# Reshaping a nanobody against a bacterial nucleotidyltransferase family protein

The target is a bacterial protein of the nucleotidyltransferase family, possibly a single domain of it. Its site spans an aromatic-rich helix, a neighboring strand, and a hydrophobic patch among nearby loops and another helix.

Target sequence: MKLTREYVLEQLEQHAEELRAFGVTRIGLFGSVARGEASEDSDLDFVIELKEYTSDAFFDTAFFLEDLFGCKVDIGTIRSIRPELKDQILSEAVYAETI

Starting nanobody: QVQLVESGGGLVQAGGSLRLSCAASGRTDSIKDVGWFRQAQGKEREFVATISWIDGSTYYTNSVKGRFTISRDDATNTVYLQMNSLKPEDTAIYYCAALVEKRNEDTGFLVFTAYWGQGTQVTVSS

Predicted starting complex, target first:
């Protein structure tokens, strides 16, 4: 599996319409893949914003990303970031430019 | 860390009923929501129903409201989907999924990950 930051961001851009259909308004990559430190066993870590924070939007987004990249994904939301970590996480995340 | 096993699928005539089960095992104390999804041949997987592990609230897609009921049994960590008044368009592979809350080991912040079962086939003949 080719899991570079550039590849992941490119795939997110190519599938922007599907992500928007689930209600995703922003998506950023963080963690080891974003830092260029990924191994074959690395999970993908995303931070997302949703138009509506519903279980079906979460499930749809998680399933889509796992299917697209063939690996486990972790999904955080802006609302779930501890306030003291928020500026750090948001500054480290690399966002897809499409909405 | 969470395993989900679906059962209860099969062949049924239109107007009939089936009850699907999803047994959860492993680290089930971190489950927040469980849902059912389905995928018909040649179509994208679609949401069917969810139930909150916290307060038991439920949500259904419009096409199944009034016909399907999601429920849970805390003693067995099992979620059910009662499907009544089945139609041929309900034919699909039905997947159980769980949203599990965990702390990301790399960053320490709270994230969700999804666990999926292998699916169970439901076929509704006309």

Numbering runs sequentially along each chain, not by an antibody scheme. The binder starts with CDR3 along the strand and framework residues against the aromatic helix. Every structure and every effect on binding here is computed, not measured. Each step applies swaps to the template, the best design so far.

## Step 1: A97K

If you make A97K, predicted binding goes down sharply. The binder's Ala97, at the base of CDR3, packs against target Phe59. The lysine variant has no reliable pose, so its contacts are unknown, but a long, charged chain probably fits poorly beside that ring.

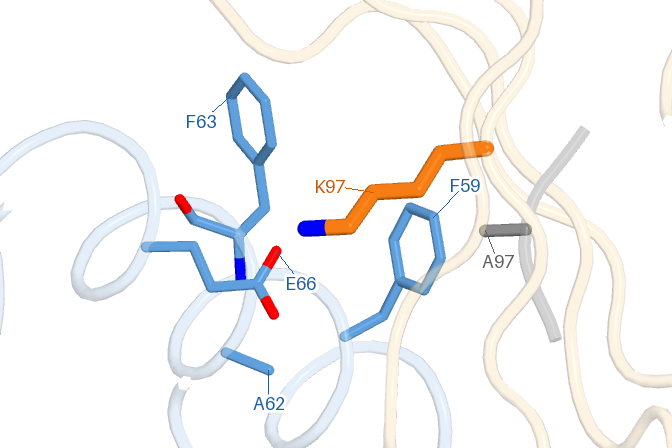
A97K beside target Phe59, Ala62, Phe63 and Glu66, with the old side chain gray, the new one orange and target residues blue. Each close-up shows one of several predicted models, with close polar atoms joined by dashes; only those that persist from model to model count as bonds in the text.

## Step 2: D33S+R103S

Looking at D33S+R103S, the computed binding verdict is neutral. In CDR1, serine keeps the aspartate's hydrogen bond to target Ser55. In CDR3, losing Arg103 removes a like charge near target Arg82, but the serine finds no lasting contact. The template stays.

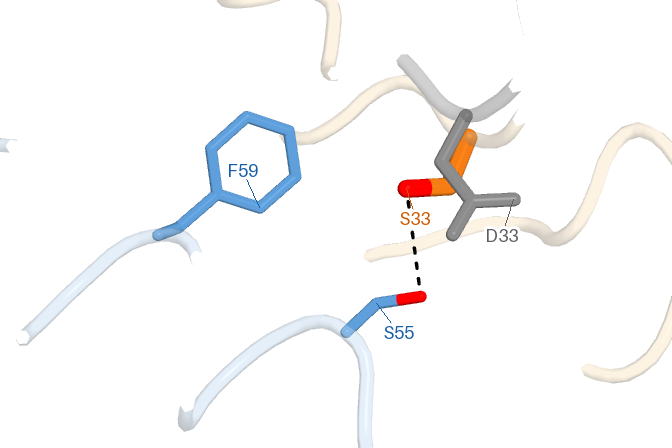
D33S with target Ser55 and Phe59.

## Step 3: V34I+K102Y+F109L

Where V34I+K102Y+F109L is made, modelled affinity is roughly preserved. CDR1 position 34 goes from grazing target Phe59 to no stable contact. In CDR3, Tyr102 replaces a salt bridge to target Asp74 with a hydrogen bond and packing. Leu109 loses target Gly76 but still covers Phe30, Ile81 and Ile89, suggesting this patch does not require a ring. Nothing carries forward.

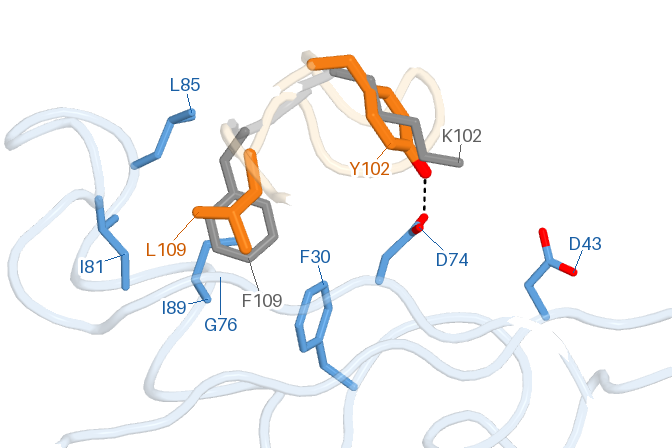
F109L and K102Y with target Phe30, Asp74, Ile81 and Ile89.

## Step 4: N104S+F109P

N104S+F109P renders the binder about as sticky as before, by prediction. In CDR3, Ser104 keeps the hydrogen bond to target Asp45, loses that to Asp74 and rests on Phe30. Pro109, also nonpolar, still meets target Phe30, Ile81 and Ile89. The template is unchanged.

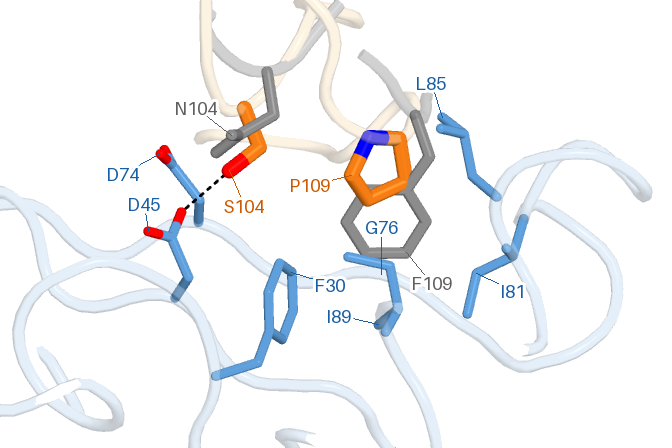
F109P and N104S with target Phe30, Asp45, Asp74, Ile81 and Ile89.

## Step 5: F109L+L110P

With F109L+L110P, predicted affinity rises. Leu109 keeps target Phe30 and Ile89 from the phenylalanine's wider footprint. Pro110 gives up a backbone hydrogen bond to target Ser80 and only brushes Gly76 and Ser80. The contacts do not explain the gain, though proline may stiffen CDR3. Both swaps enter the template.

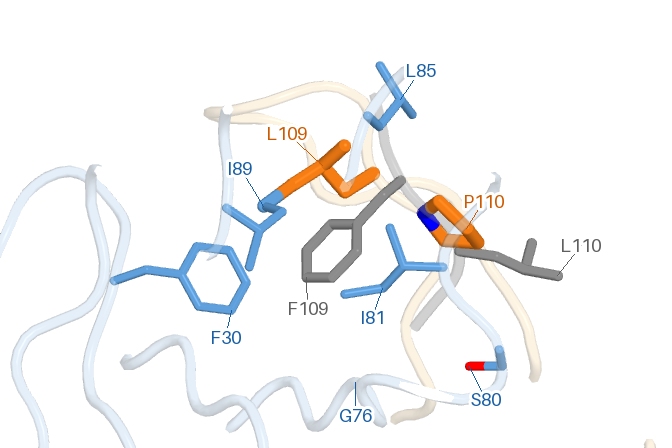
F109L and L110P with target Phe30, Gly76, Ser80 and Ile89.

## Step 6: G35F+A97K+V111L

If you make G35F+A97K+V111L, expected binding drops steeply. In the template, CDR1 Gly35 and CDR3 Ala97 lie by target Phe59, while Val111 packs along the strand at target Asp74, Ile75 and Gly76. The variant yields no trustworthy pose. A97K alone did the same in step 1, so the other swaps cannot be judged.

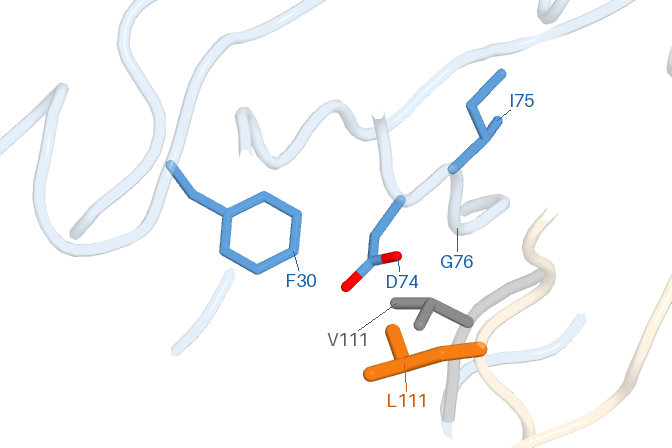
V111L, laid onto the earlier design's pose, with target Phe30, Asp74, Ile75 and Gly76.

## Step 7: A114L

For A114L, the predicted verdict is favorable. The binder's Ala114, late in CDR3, offers only a backbone hydrogen bond to target Lys72. Leucine keeps it and reaches target Phe59, Ala62, Phe63 and Glu66, apparently filling a largely hydrophobic space along the helix. Elsewhere, binder Thr50 and Tyr59 gain contacts at target Ser55, while binder Phe47 and Ala97 lose packing. This lone swap earns the credit and joins the template.

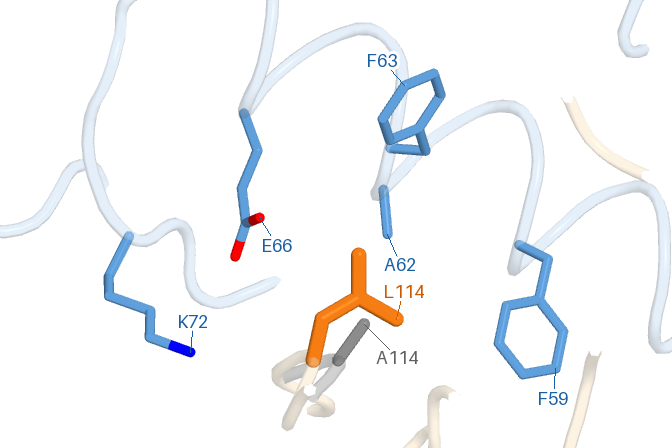
A114L with target Phe59, Ala62, Phe63, Glu66 and Lys72.

## Step 8: A98T+L114M

Where A98T+L114M is made, computed affinity slips. CDR3 position 98 only skims target Phe59 before and after, and Met114 meets the same helix residues as leucine. Binder Tyr59 leaves target Thr54 and Ser55. The contacts give no clear cause, although methionine's flexibility or threonine's extra bulk could contribute. Neither is kept.

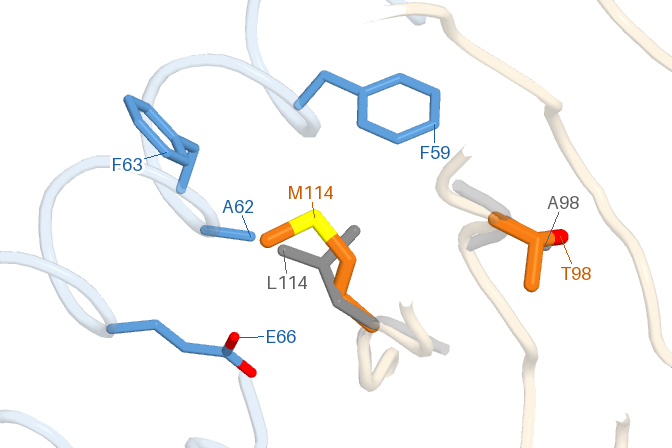
L114M and A98T with target Phe59, Ala62, Phe63 and Glu66.

## Step 9: L109P+L114I

L109P+L114I leaves the binder far less sticky in the prediction. Pro109 retains leucine's contacts in the hydrophobic patch. Ile114 keeps target Phe59 and Ala62 but loses Phe63 and Glu66, and binder Asn104 loses its hydrogen bonds to target Asp45 and Asp74. Since step 4 tolerated Pro109, suspicion falls on isoleucine, which branches closer to the backbone, though it is not tested alone.

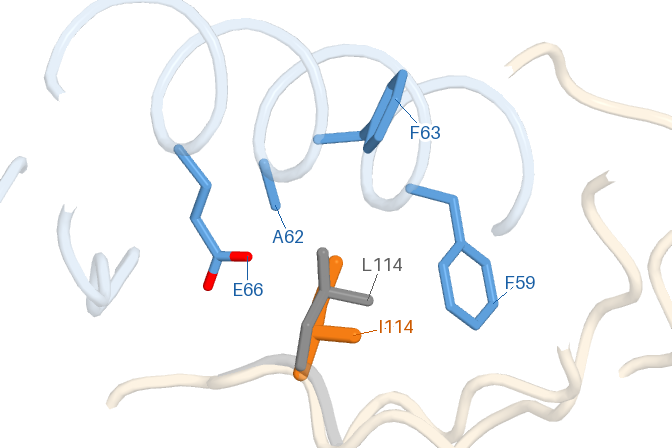
L114I with target Phe59, Ala62, Phe63 and Glu66.

## Step 10: D33Q+L99T

With D33Q+L99T, modelled affinity falls. Gln33 still packs on target Ser55 and Phe59 but lacks the aspartate's hydrogen bond. In CDR3, Leu99 spans target Phe58 and Phe59, whereas the shorter, more polar threonine reaches only Phe59. Either loss could matter, and the template stays.

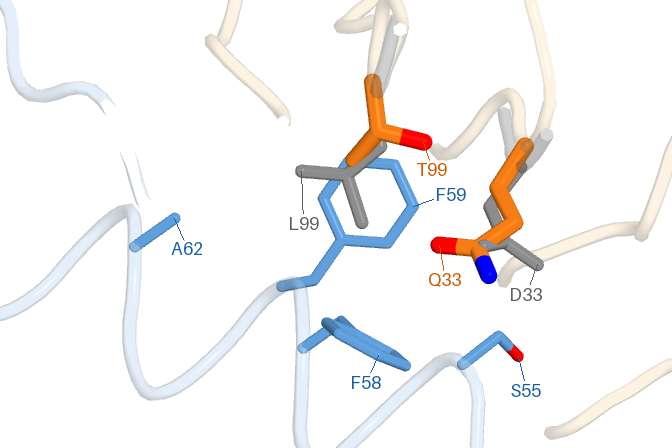
D33Q and L99T with target Ser55, Phe58 and Phe59.

## Step 11: D33K+F112Y

If you make D33K+F112Y, predicted binding goes up. Lys33 trades the hydrogen bond to target Ser55 for a salt bridge with Asp56, while still lying against Ser55 and Phe59. In CDR3, Tyr112 repeats phenylalanine's packing on target Phe58 and backbone pairing with Ile75. Placing a positive charge by the target's aspartate is the likelier explanation, but the swaps are not separated. Both carry forward.

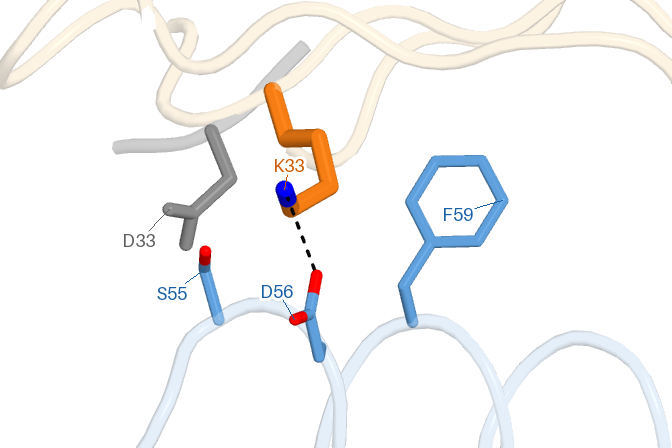
D33K with target Ser55, Asp56 and Phe59.

## Step 12: S52G+P110L+T113S

Looking at S52G+P110L+T113S, the computed verdict is favorable. CDR2 position 52 has no persistent contact either way. Unlike proline, the restored Leu110 has a backbone NH, and it now pairs backbone to backbone with target Thr77 and packs against it. Ser113 exchanges threonine's hydrogen bonds to target Val73 and Asp74 for packing on Asp74.

Binder Leu109 gains target Ile78, while binder Lys102 and Asn104 lose their polar links to target Asp74, and Asn104 also to Asp45. Extended strand pairing may outweigh those losses. All three swaps enter the template.

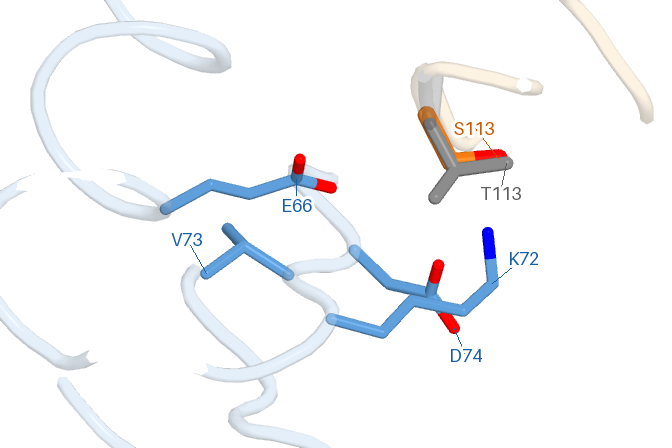
T113S with target Glu66, Lys72, Val73 and Asp74.

## Step 13: L99I+G108T

Where L99I+G108T is made, expected affinity slides a long way. Ile99 keeps target Phe58 and Phe59 but loses Ser55. CDR3 Gly108 lightly touches target Ile81 and Leu85, and threonine only Leu85. The binder's Leu110 loses its pairing with target Thr77, and Leu109 leaves target Ile78. Replacing a flexible glycine may distort the loop, though Ile99 could share the blame.

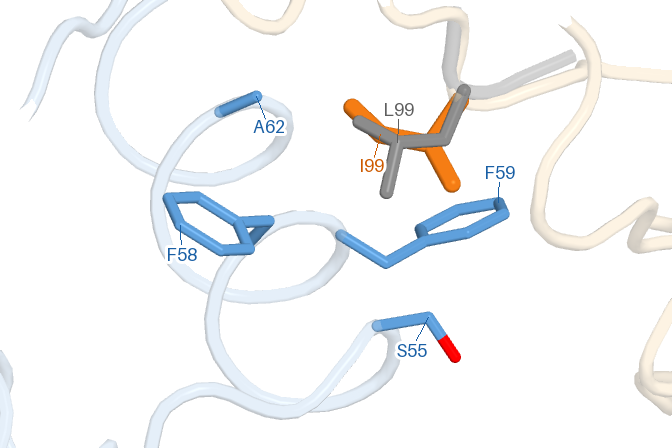
L99I with target Ser55, Phe58 and Phe59.

## Step 14: G35A+T107S+L114F

G35A+T107S+L114F renders the binder much less sticky, as modelled. Ala35 presses on target Phe59, which glycine only grazes, and CDR3 position 107 shifts from target Ile89 to Phe30. Phe114 turns toward target Phe58 and Ile75, leaving Phe63 and Glu66. Binder Lys33 also loses its salt bridge to target Asp56. Added bulk around the helix may displace the binder, and nothing is kept.

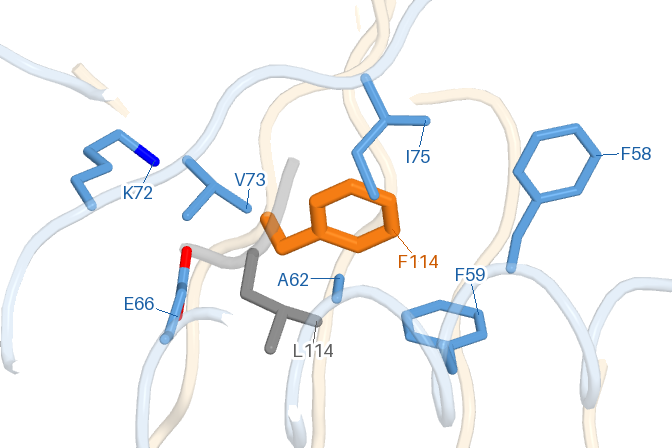
L114F with target Phe58, Phe59, Ala62, Glu66 and Ile75.

## Step 15: E105P+D106R+V111T

With E105P+D106R+V111T, predicted affinity stays about where it was. CDR3 positions 105 and 106, previously without lasting contacts, gain backbone hydrogen bonds to target Arg82. Thr111 packs on target Ile75 and Gly76 instead of valine's Asp74, and binder Leu109 loses target Ile78. The new bonds bring no clear net gain, so the template stands.

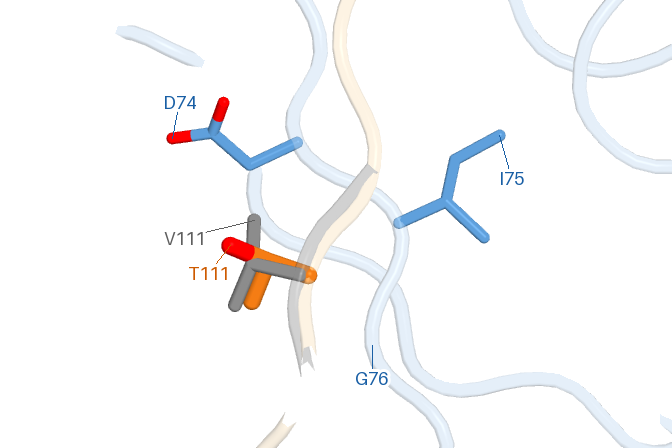
V111T with target Asp74, Ile75 and Gly76.

## Step 16: K33R+L99R+L110F

If you make K33R+L99R+L110F, computed binding goes down heavily. Arg33 hydrogen-bonds to target Ser55 but lacks lysine's salt bridge to Asp56. Arg99 loses target Ser55 and brings a charge against Phe58 and Phe59. Phe110 loses leucine's hold on target Thr77. Any of these could contribute.

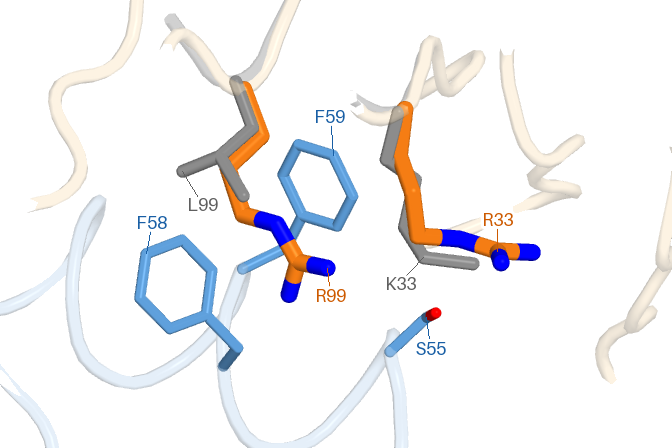
K33R and L99R, with the old binder laid onto the new pose, beside target Ser55, Phe58 and Phe59.

## The resulting design

The best design is the template from step 12, carrying D33K+S52G+F109L+F112Y+T113S+A114L, with position 110 back at its original leucine. It is predicted to bind far better than the start, with a confidently modelled interface.

Final sequence: QVQLVESGGGLVQAGGSLRLSCAASGRTDSIKKVGWFRQAQGKEREFVATIGWIDGSTYYTNSVKGRFTISRDDATNTVYLQMNSLKPEDTAIYYCAALVEKRNEDTGLLVYSLYWGQGTQVTVSS

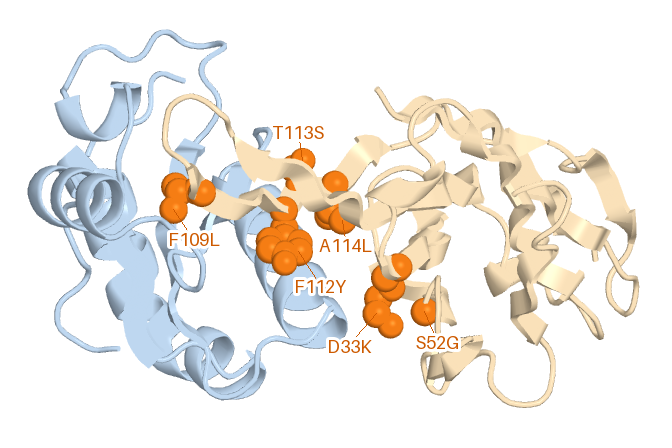
The whole final complex, with the target pale blue, the binder pale orange and side chains that differ from the start as orange spheres.

## What this target wants

Along the target's aromatic helix, the predictions favor nonpolar side chains of the right shape. The clearest case is binder Leu114 against target Phe59, Ala62, Phe63 and Glu66. Binder Leu99 covers target Phe58 and Phe59, supported by framework Phe37 and Trp116 on the same helix. Lysine at binder position 33 supplies a charge partner for target Asp56.

Along the strand, they favor CDR3 backbone pairing, from Leu110 to target Thr77 and from an aromatic residue at 112 to target Ile75. Binder position 109 suits a nonpolar side chain, leucine in the best design, for target Phe30, Ile78, Ile81 and Ile89. Polar contacts from binder positions 102 to 106 appear more negotiable.

The predictions argue most directly against lysine at binder position 97. They also discourage methionine, isoleucine or phenylalanine at 114, replacing Leu99, and enlarging Gly35 or Gly108, although those swaps appear only in combinations.